Substitutions in a minibinder against a Flavobacteriaceae lipoprotein

The target is a lipoprotein from a Flavobacteriaceae bacterium, possibly a single domain of it: MKKLILITLIFVAFSSCSNMESDAQKACELIAETAELMPEVIQLGLKSSFGDEESKKEAYKKLSKVKSKMESMALELAIINKKYDEDEFQAYLLDNCETAKNLKEIGEAFGDSLENN

The starting minibinder, which is the first template: DEELEESVEKFLEALEELLEELEALEEAASPSGNPPFRLFIRGFKSFLKSMFQAITEIIEENNGQLTEETIEEAIEQVEKYIEEYEKYLYKDN

Computed backbone of the complex, before any changes:
């Protein structure tokens, strides 16, 4: 009885102390993997639209797989994001995640100045 | 050429589907509608939207005519967009 209560308290304390740092690292990895797949998605879009019919079909199958992977990573990221205050978590990511900083700059470089669609 | 027109239409449709998927992911990823997570997805959206506009401008400058030269120019523009994206993505801070 006492040992089980003590073990439970240790797990709760451990979770509380390091959750944001380790979750931010996981989120950063998910963001980086998603960002690195974007060129491949676009190139597969080109291949699925141009070329002979066999090449188009092959590219479309690969594109579907890559899109499914990106969707899975985005759902995982959403679960992490729900655990925290979003303003605080974003600020932490921008301070501690190179890819998050670079994606913010990508948004600014390619048309973020209007802040619309 | 009819085949080239179909190929360009399929590519532009693929970009629109990707934009729609990013919007759906943004909606799913924001538990309260809070904008912080949306900032990262908006980077992808701004990039794709800018590329889509650049491609349609190339086509419009040729009176909507899709010659092999116009298609090569559009594909080259796509590749330039990817190159620029990768420069930002792998930039050291």

All structures and binding changes described here are computer predictions, with nothing measured in the lab.

What does Y90H do in the binder's third helix, where the tyrosine rests against target E36?

Prediction: The design ranks about level with the template, which is kept. Histidine stays against E36 and adds a hydrogen bond to it. That bond may gain little because both polar groups could pair with water instead.

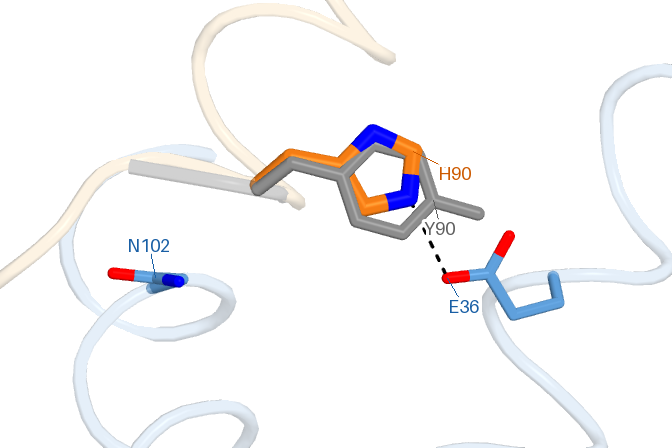
Y90H with target E36 and N102, showing the old side chain in gray, the new one in orange and target residues in blue. The close-ups each come from a single predicted structure, whose polar contacts are dashed; the text counts only contacts that most of the models share.

How does P31D fare, replacing a first-helix proline that touches target K82?

Prediction: The effect is neutral. Aspartate could in principle pair with the lysine, but it finds no lasting partner on the target. The proline's contact seems dispensable.

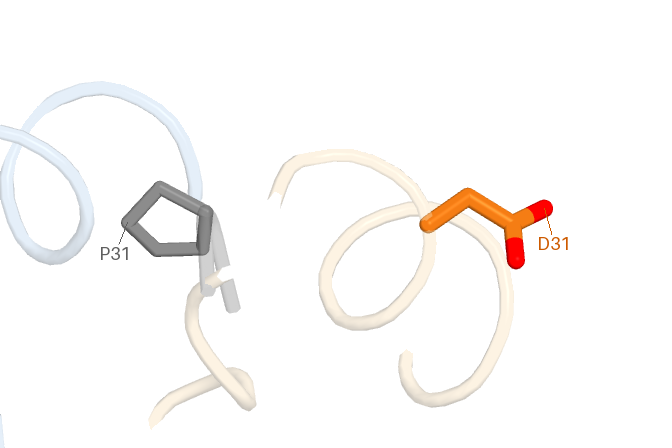
P31D, with the old binder overlaid on the new pose and no target residue near enough to draw.

The binder's last residue hydrogen-bonds to target N102. What happens when N93Q lengthens it?

Prediction: The ranking holds steady, although glutamine loses the bond. A chain end is often mobile, which may make its contacts worth little.

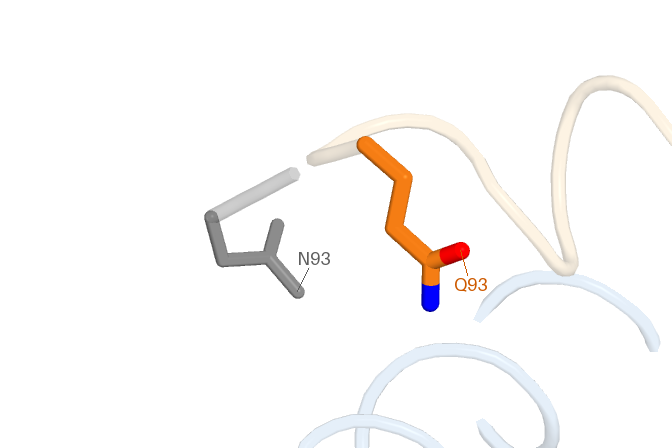
N93Q, with the old binder overlaid on the new pose and no target residue in drawing range.

V8 in the first helix and I71 in the third both lie against target F50. What comes of V8D with I71W?

Prediction: This is a poorer predicted binder, and the template stays. D8 makes no consistent target contact, W71 meets target L46 instead, and binder S7 also stops packing against F50. Stripping cover from that aromatic ring is a likely cost, though the charge and the added bulk cannot be judged separately.

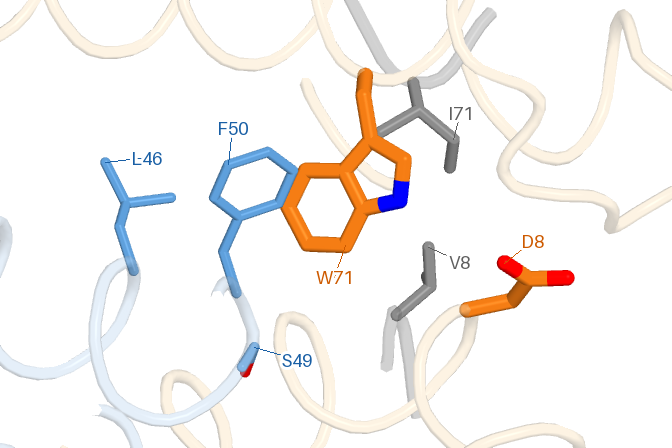
V8D and I71W with target L46, S49 and F50.

What about F11I, at a first-helix position that covers target G45 and L46 and makes a backbone hydrogen bond with target S49?

Prediction: The effect is negative, so F11 remains. Isoleucine touches target L46 and F50 but gives up G45 and the hydrogen bond, while binder V8 loses F50. Glycine leaves a shallow hollow on a helix, which a flat ring probably fills better than a short, branched side chain.

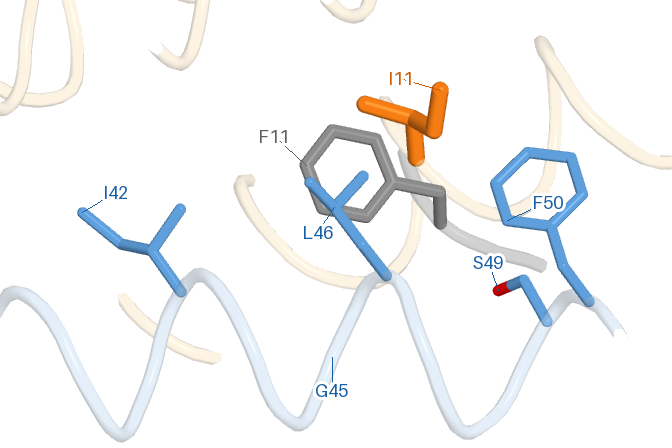
F11I with target I42, G45, L46, S49 and F50.

In the second helix, F47 touches target M38, I42 and F110. In the third, Y85 touches target M38, P39 and I106 and hydrogen-bonds to the backbone of target A35. What if F47Y and Y85F are made together?

Prediction: The design ranks worse and is dropped. Y47 keeps only F110, while F85 keeps its packing but has no hydroxyl for the bond. Adding a polar group to a hydrophobic patch and removing one that had a partner could each be responsible.

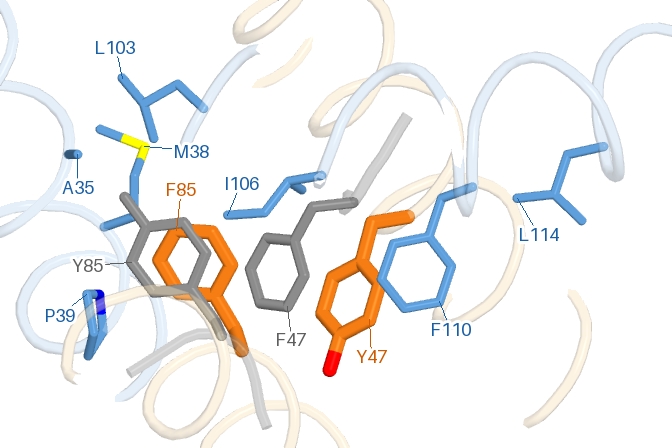
F47Y and Y85F with target A35, M38, P39, L103, I106, F110 and L114.

What follows from L39P and N93F, given that L39 in the second helix meets target Q90 and K104, and N93 bonds to target N102?

Prediction: Little changes, and neither is adopted. The binder's new P39 keeps the leucine's partners, and proline is often tolerated this near the start of a helix. F93 settles on nothing, again suggesting that the terminal bond is expendable.

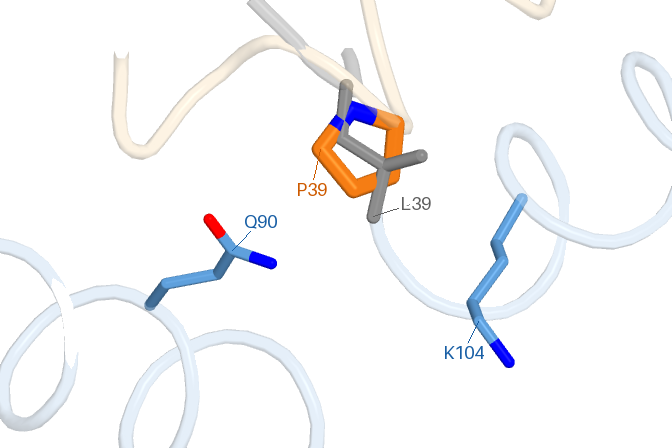
L39P with target Q90 and K104.

G43, in the second helix, only grazes target L103, I106 and G107. What does G43A do?

Prediction: The design is a better predicted binder and becomes the template. The new methyl group packs against target L103. It probably fills a small hydrophobic gap, and alanine also suits a helix better than glycine does.

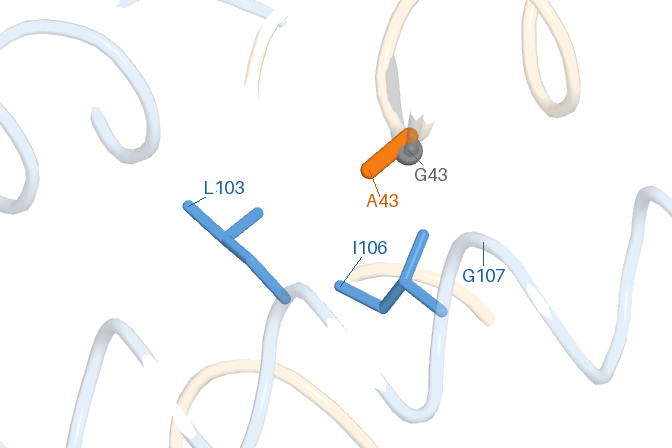
G43A with target L103, I106 and G107.

One turn along, S46 lies against target F110. How does S46N compare?

Prediction: It ranks much the same, and serine stays. Asparagine keeps F110, reaches target G111 and L114, and hydrogen-bonds to the backbone of target G107. Binder F40 and L48 lose contacts, however, which may offset the additions.

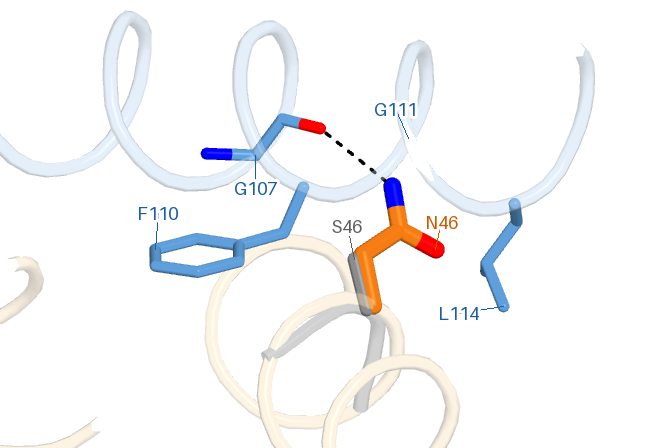
S46N with target G107, F110, G111 and L114.

Y88, in the third helix, touches target E105, I106 and A109 and has a backbone hydrogen bond with target N102. What happens when Y88M joins Y90H, the substitution beside target E36?

Prediction: The effect is neutral, leaving the template as it is. Methionine preserves the packing without the backbone bond, and H90 again bonds to E36. A long nonpolar side chain appears sufficient at position 88.

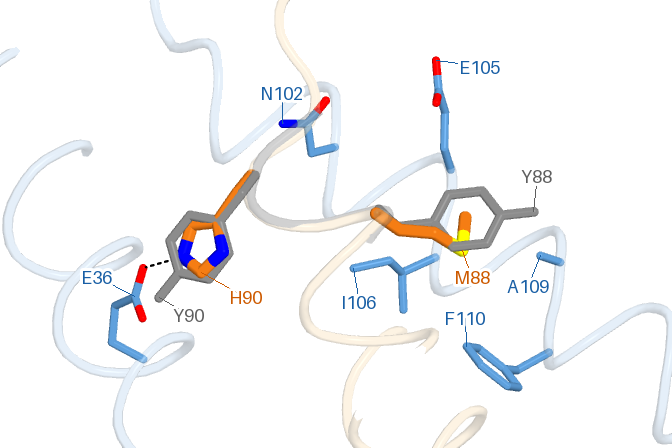
Y88M and Y90H with target E36, N102, E105, I106, A109 and F110.

What do F37L and I82L do, where second-helix F37 touches target A74 and L77, and third-helix I82 touches target P39, I42 and Q43?

Prediction: This is neither a better nor a poorer predicted binder, and it is set aside. L37 keeps only A74, while L82 retains all of the isoleucine's partners. Both positions stay hydrophobic, which may explain the tolerance.

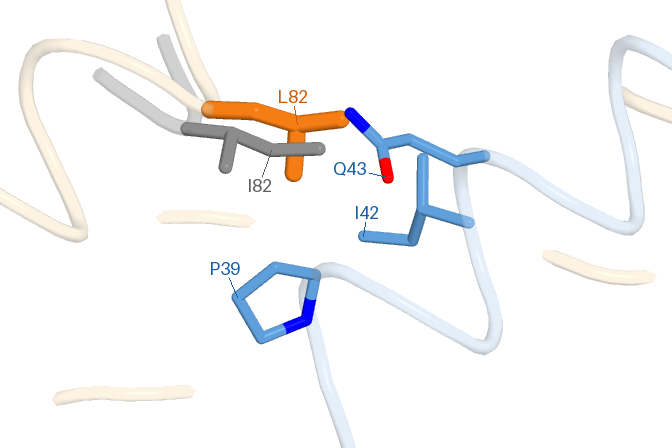
I82L with target P39, I42 and Q43.

In the first helix, E6 has no regular target contact and E21 forms a salt bridge with target K67. How does E6R with E21L fare?

Prediction: The ranking barely moves, so both glutamates stay. R6 also remains free of the target, and L21 trades the salt bridge for packing against target E71. Either the bridge is worth little or the new contact compensates.

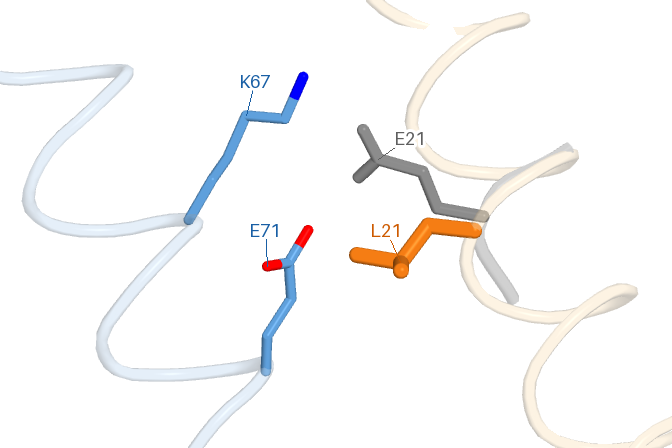
E21L with target K67 and E71.

K91, in the binder's tail, makes a salt bridge with target E105 and a backbone hydrogen bond with target N102. What is the result of K91A?

Prediction: There is no appreciable effect, and the lysine is kept. Alanine loses the salt bridge but holds the backbone bond. Water probably screens this charge pair enough to make it minor.

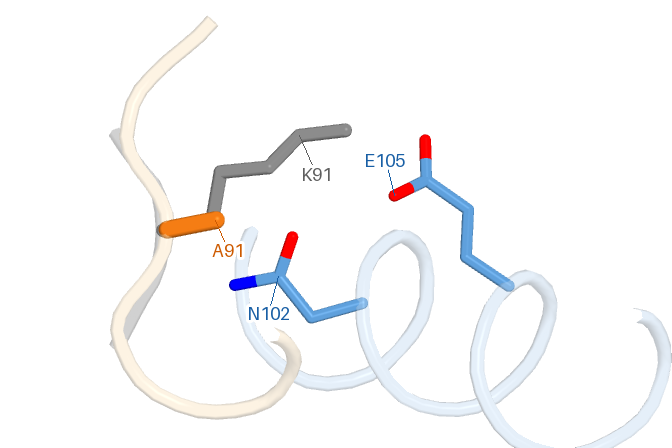
K91A with target N102 and E105.

What does F47V do to the position that spans target M38, I42 and F110?

Prediction: The design ranks level with the template and does not replace it. Valine keeps M38 and F110 while losing I42, and contacts shift elsewhere too. A ring is apparently optional here, so the earlier setback with F47Y and Y85F may reflect tyrosine's polarity or bulk, or the lost bond at 85.

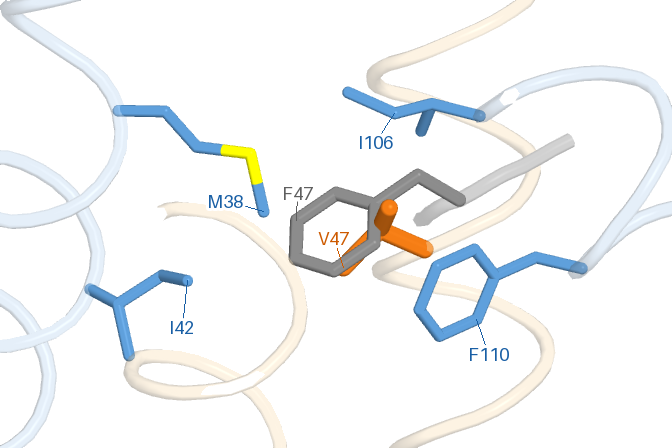
F47V with target M38, I42, I106 and F110.

P36, early in the second helix, brushes target N81, and E84, in the third, lies against target F110. What comes of P36H with E84D?

Prediction: The effect is negative, and the pair is discarded. H36 packs against N81, but the shorter D84 hardly reaches F110, and binder F40 loses target L93 and A100. Removing the rigid proline could matter, as could aspartate's shorter reach and weaker fit to a helix.

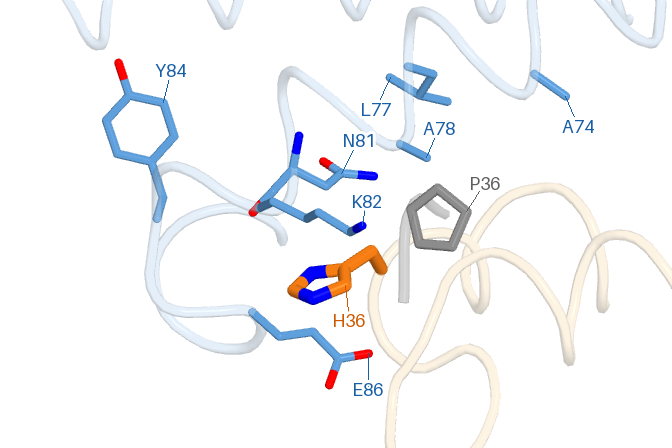
P36H with target A74, L77, A78, N81, K82, Y84 and E86.

K10, in the first helix, scarcely meets target S49, while I82 sits against target P39, I42 and Q43. What happens with K10N and I82T?

Prediction: The design ranks better, and both substitutions enter the template. N10 packs against S49, T82 keeps only P39, and binder L22 and L25 gain target M70. The smaller side chains may let the helices settle differently. Removing K10 could also ease repulsion from target K56, which was near it in the starting design. Neither substitution can be credited alone.

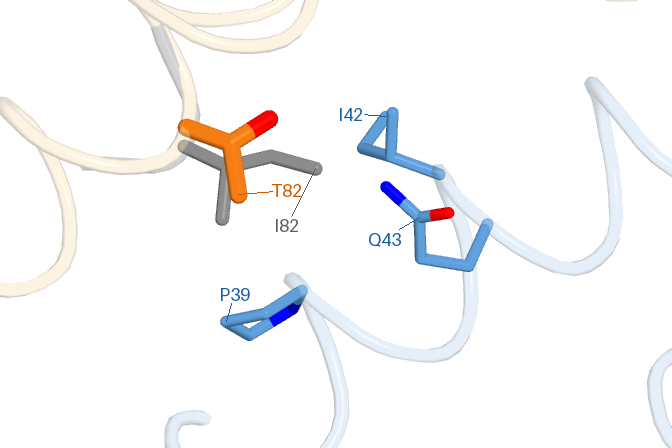
I82T with target P39, I42 and Q43.

How does E84R fare, reversing the charge that lies against target F110?

Prediction: The effect is neutral, and glutamate stays. Arginine also packs against F110. Taken with the E84D design, this hints that reach matters more than charge here, although that design also carried P36H.

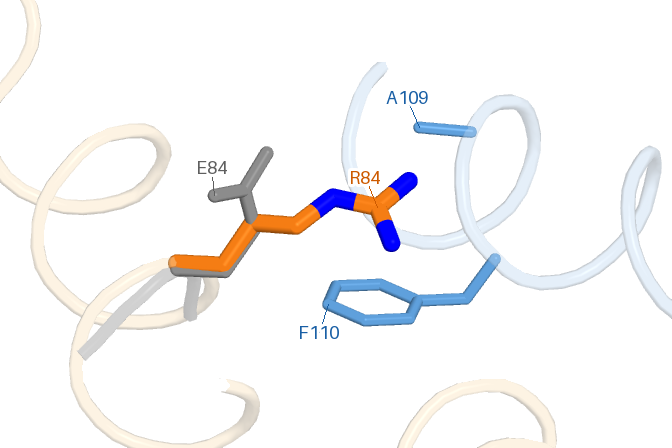
E84R with target A109 and F110.

The best design carries K10N, G43A and I82T and is a far better predicted binder than the start, with a confidently modelled interface: DEELEESVENFLEALEELLEELEALEEAASPSGNPPFRLFIRAFKSFLKSMFQAITEIIEENNGQLTEETIEEAIEQVEKYTEEYEKYLYKDN

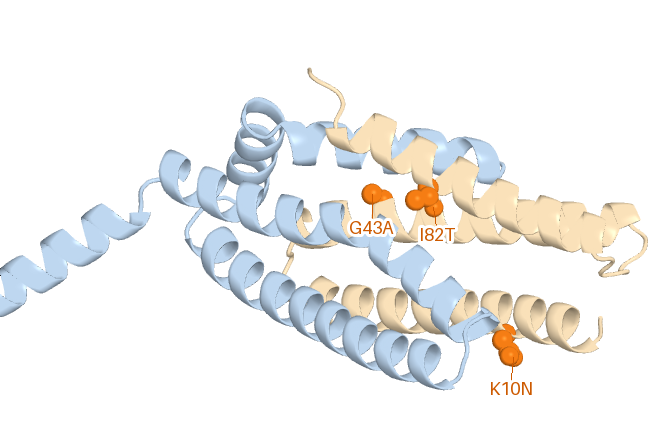
The final complex, with the target in pale blue, the binder in pale orange and side chains that differ from the start as orange spheres.

The predictions favor hydrophobic cover of the target's helices, with side chains sized to each site. Binder position 11 does better with phenylalanine than isoleucine over target G45 and L46, and position 43 prefers alanine to glycine against target L103. Position 47 accepts phenylalanine or valine beside target F110. In the final model, binder F40 spans target M38, M70 and L103, binder L4 and V8 help cover target F50, and binder Y85 combines packing with a bond to the backbone of target A35. Small polar residues at 10 and 82 are favored as a pair.

The predictions argue against F11I and against the combinations V8D with I71W, F47Y with Y85F, and P36H with E84D. They are largely indifferent to the salt bridges at binder positions 21 and 91, the terminal hydrogen bond at 93, and added hydrogen bonds at 46 and 90.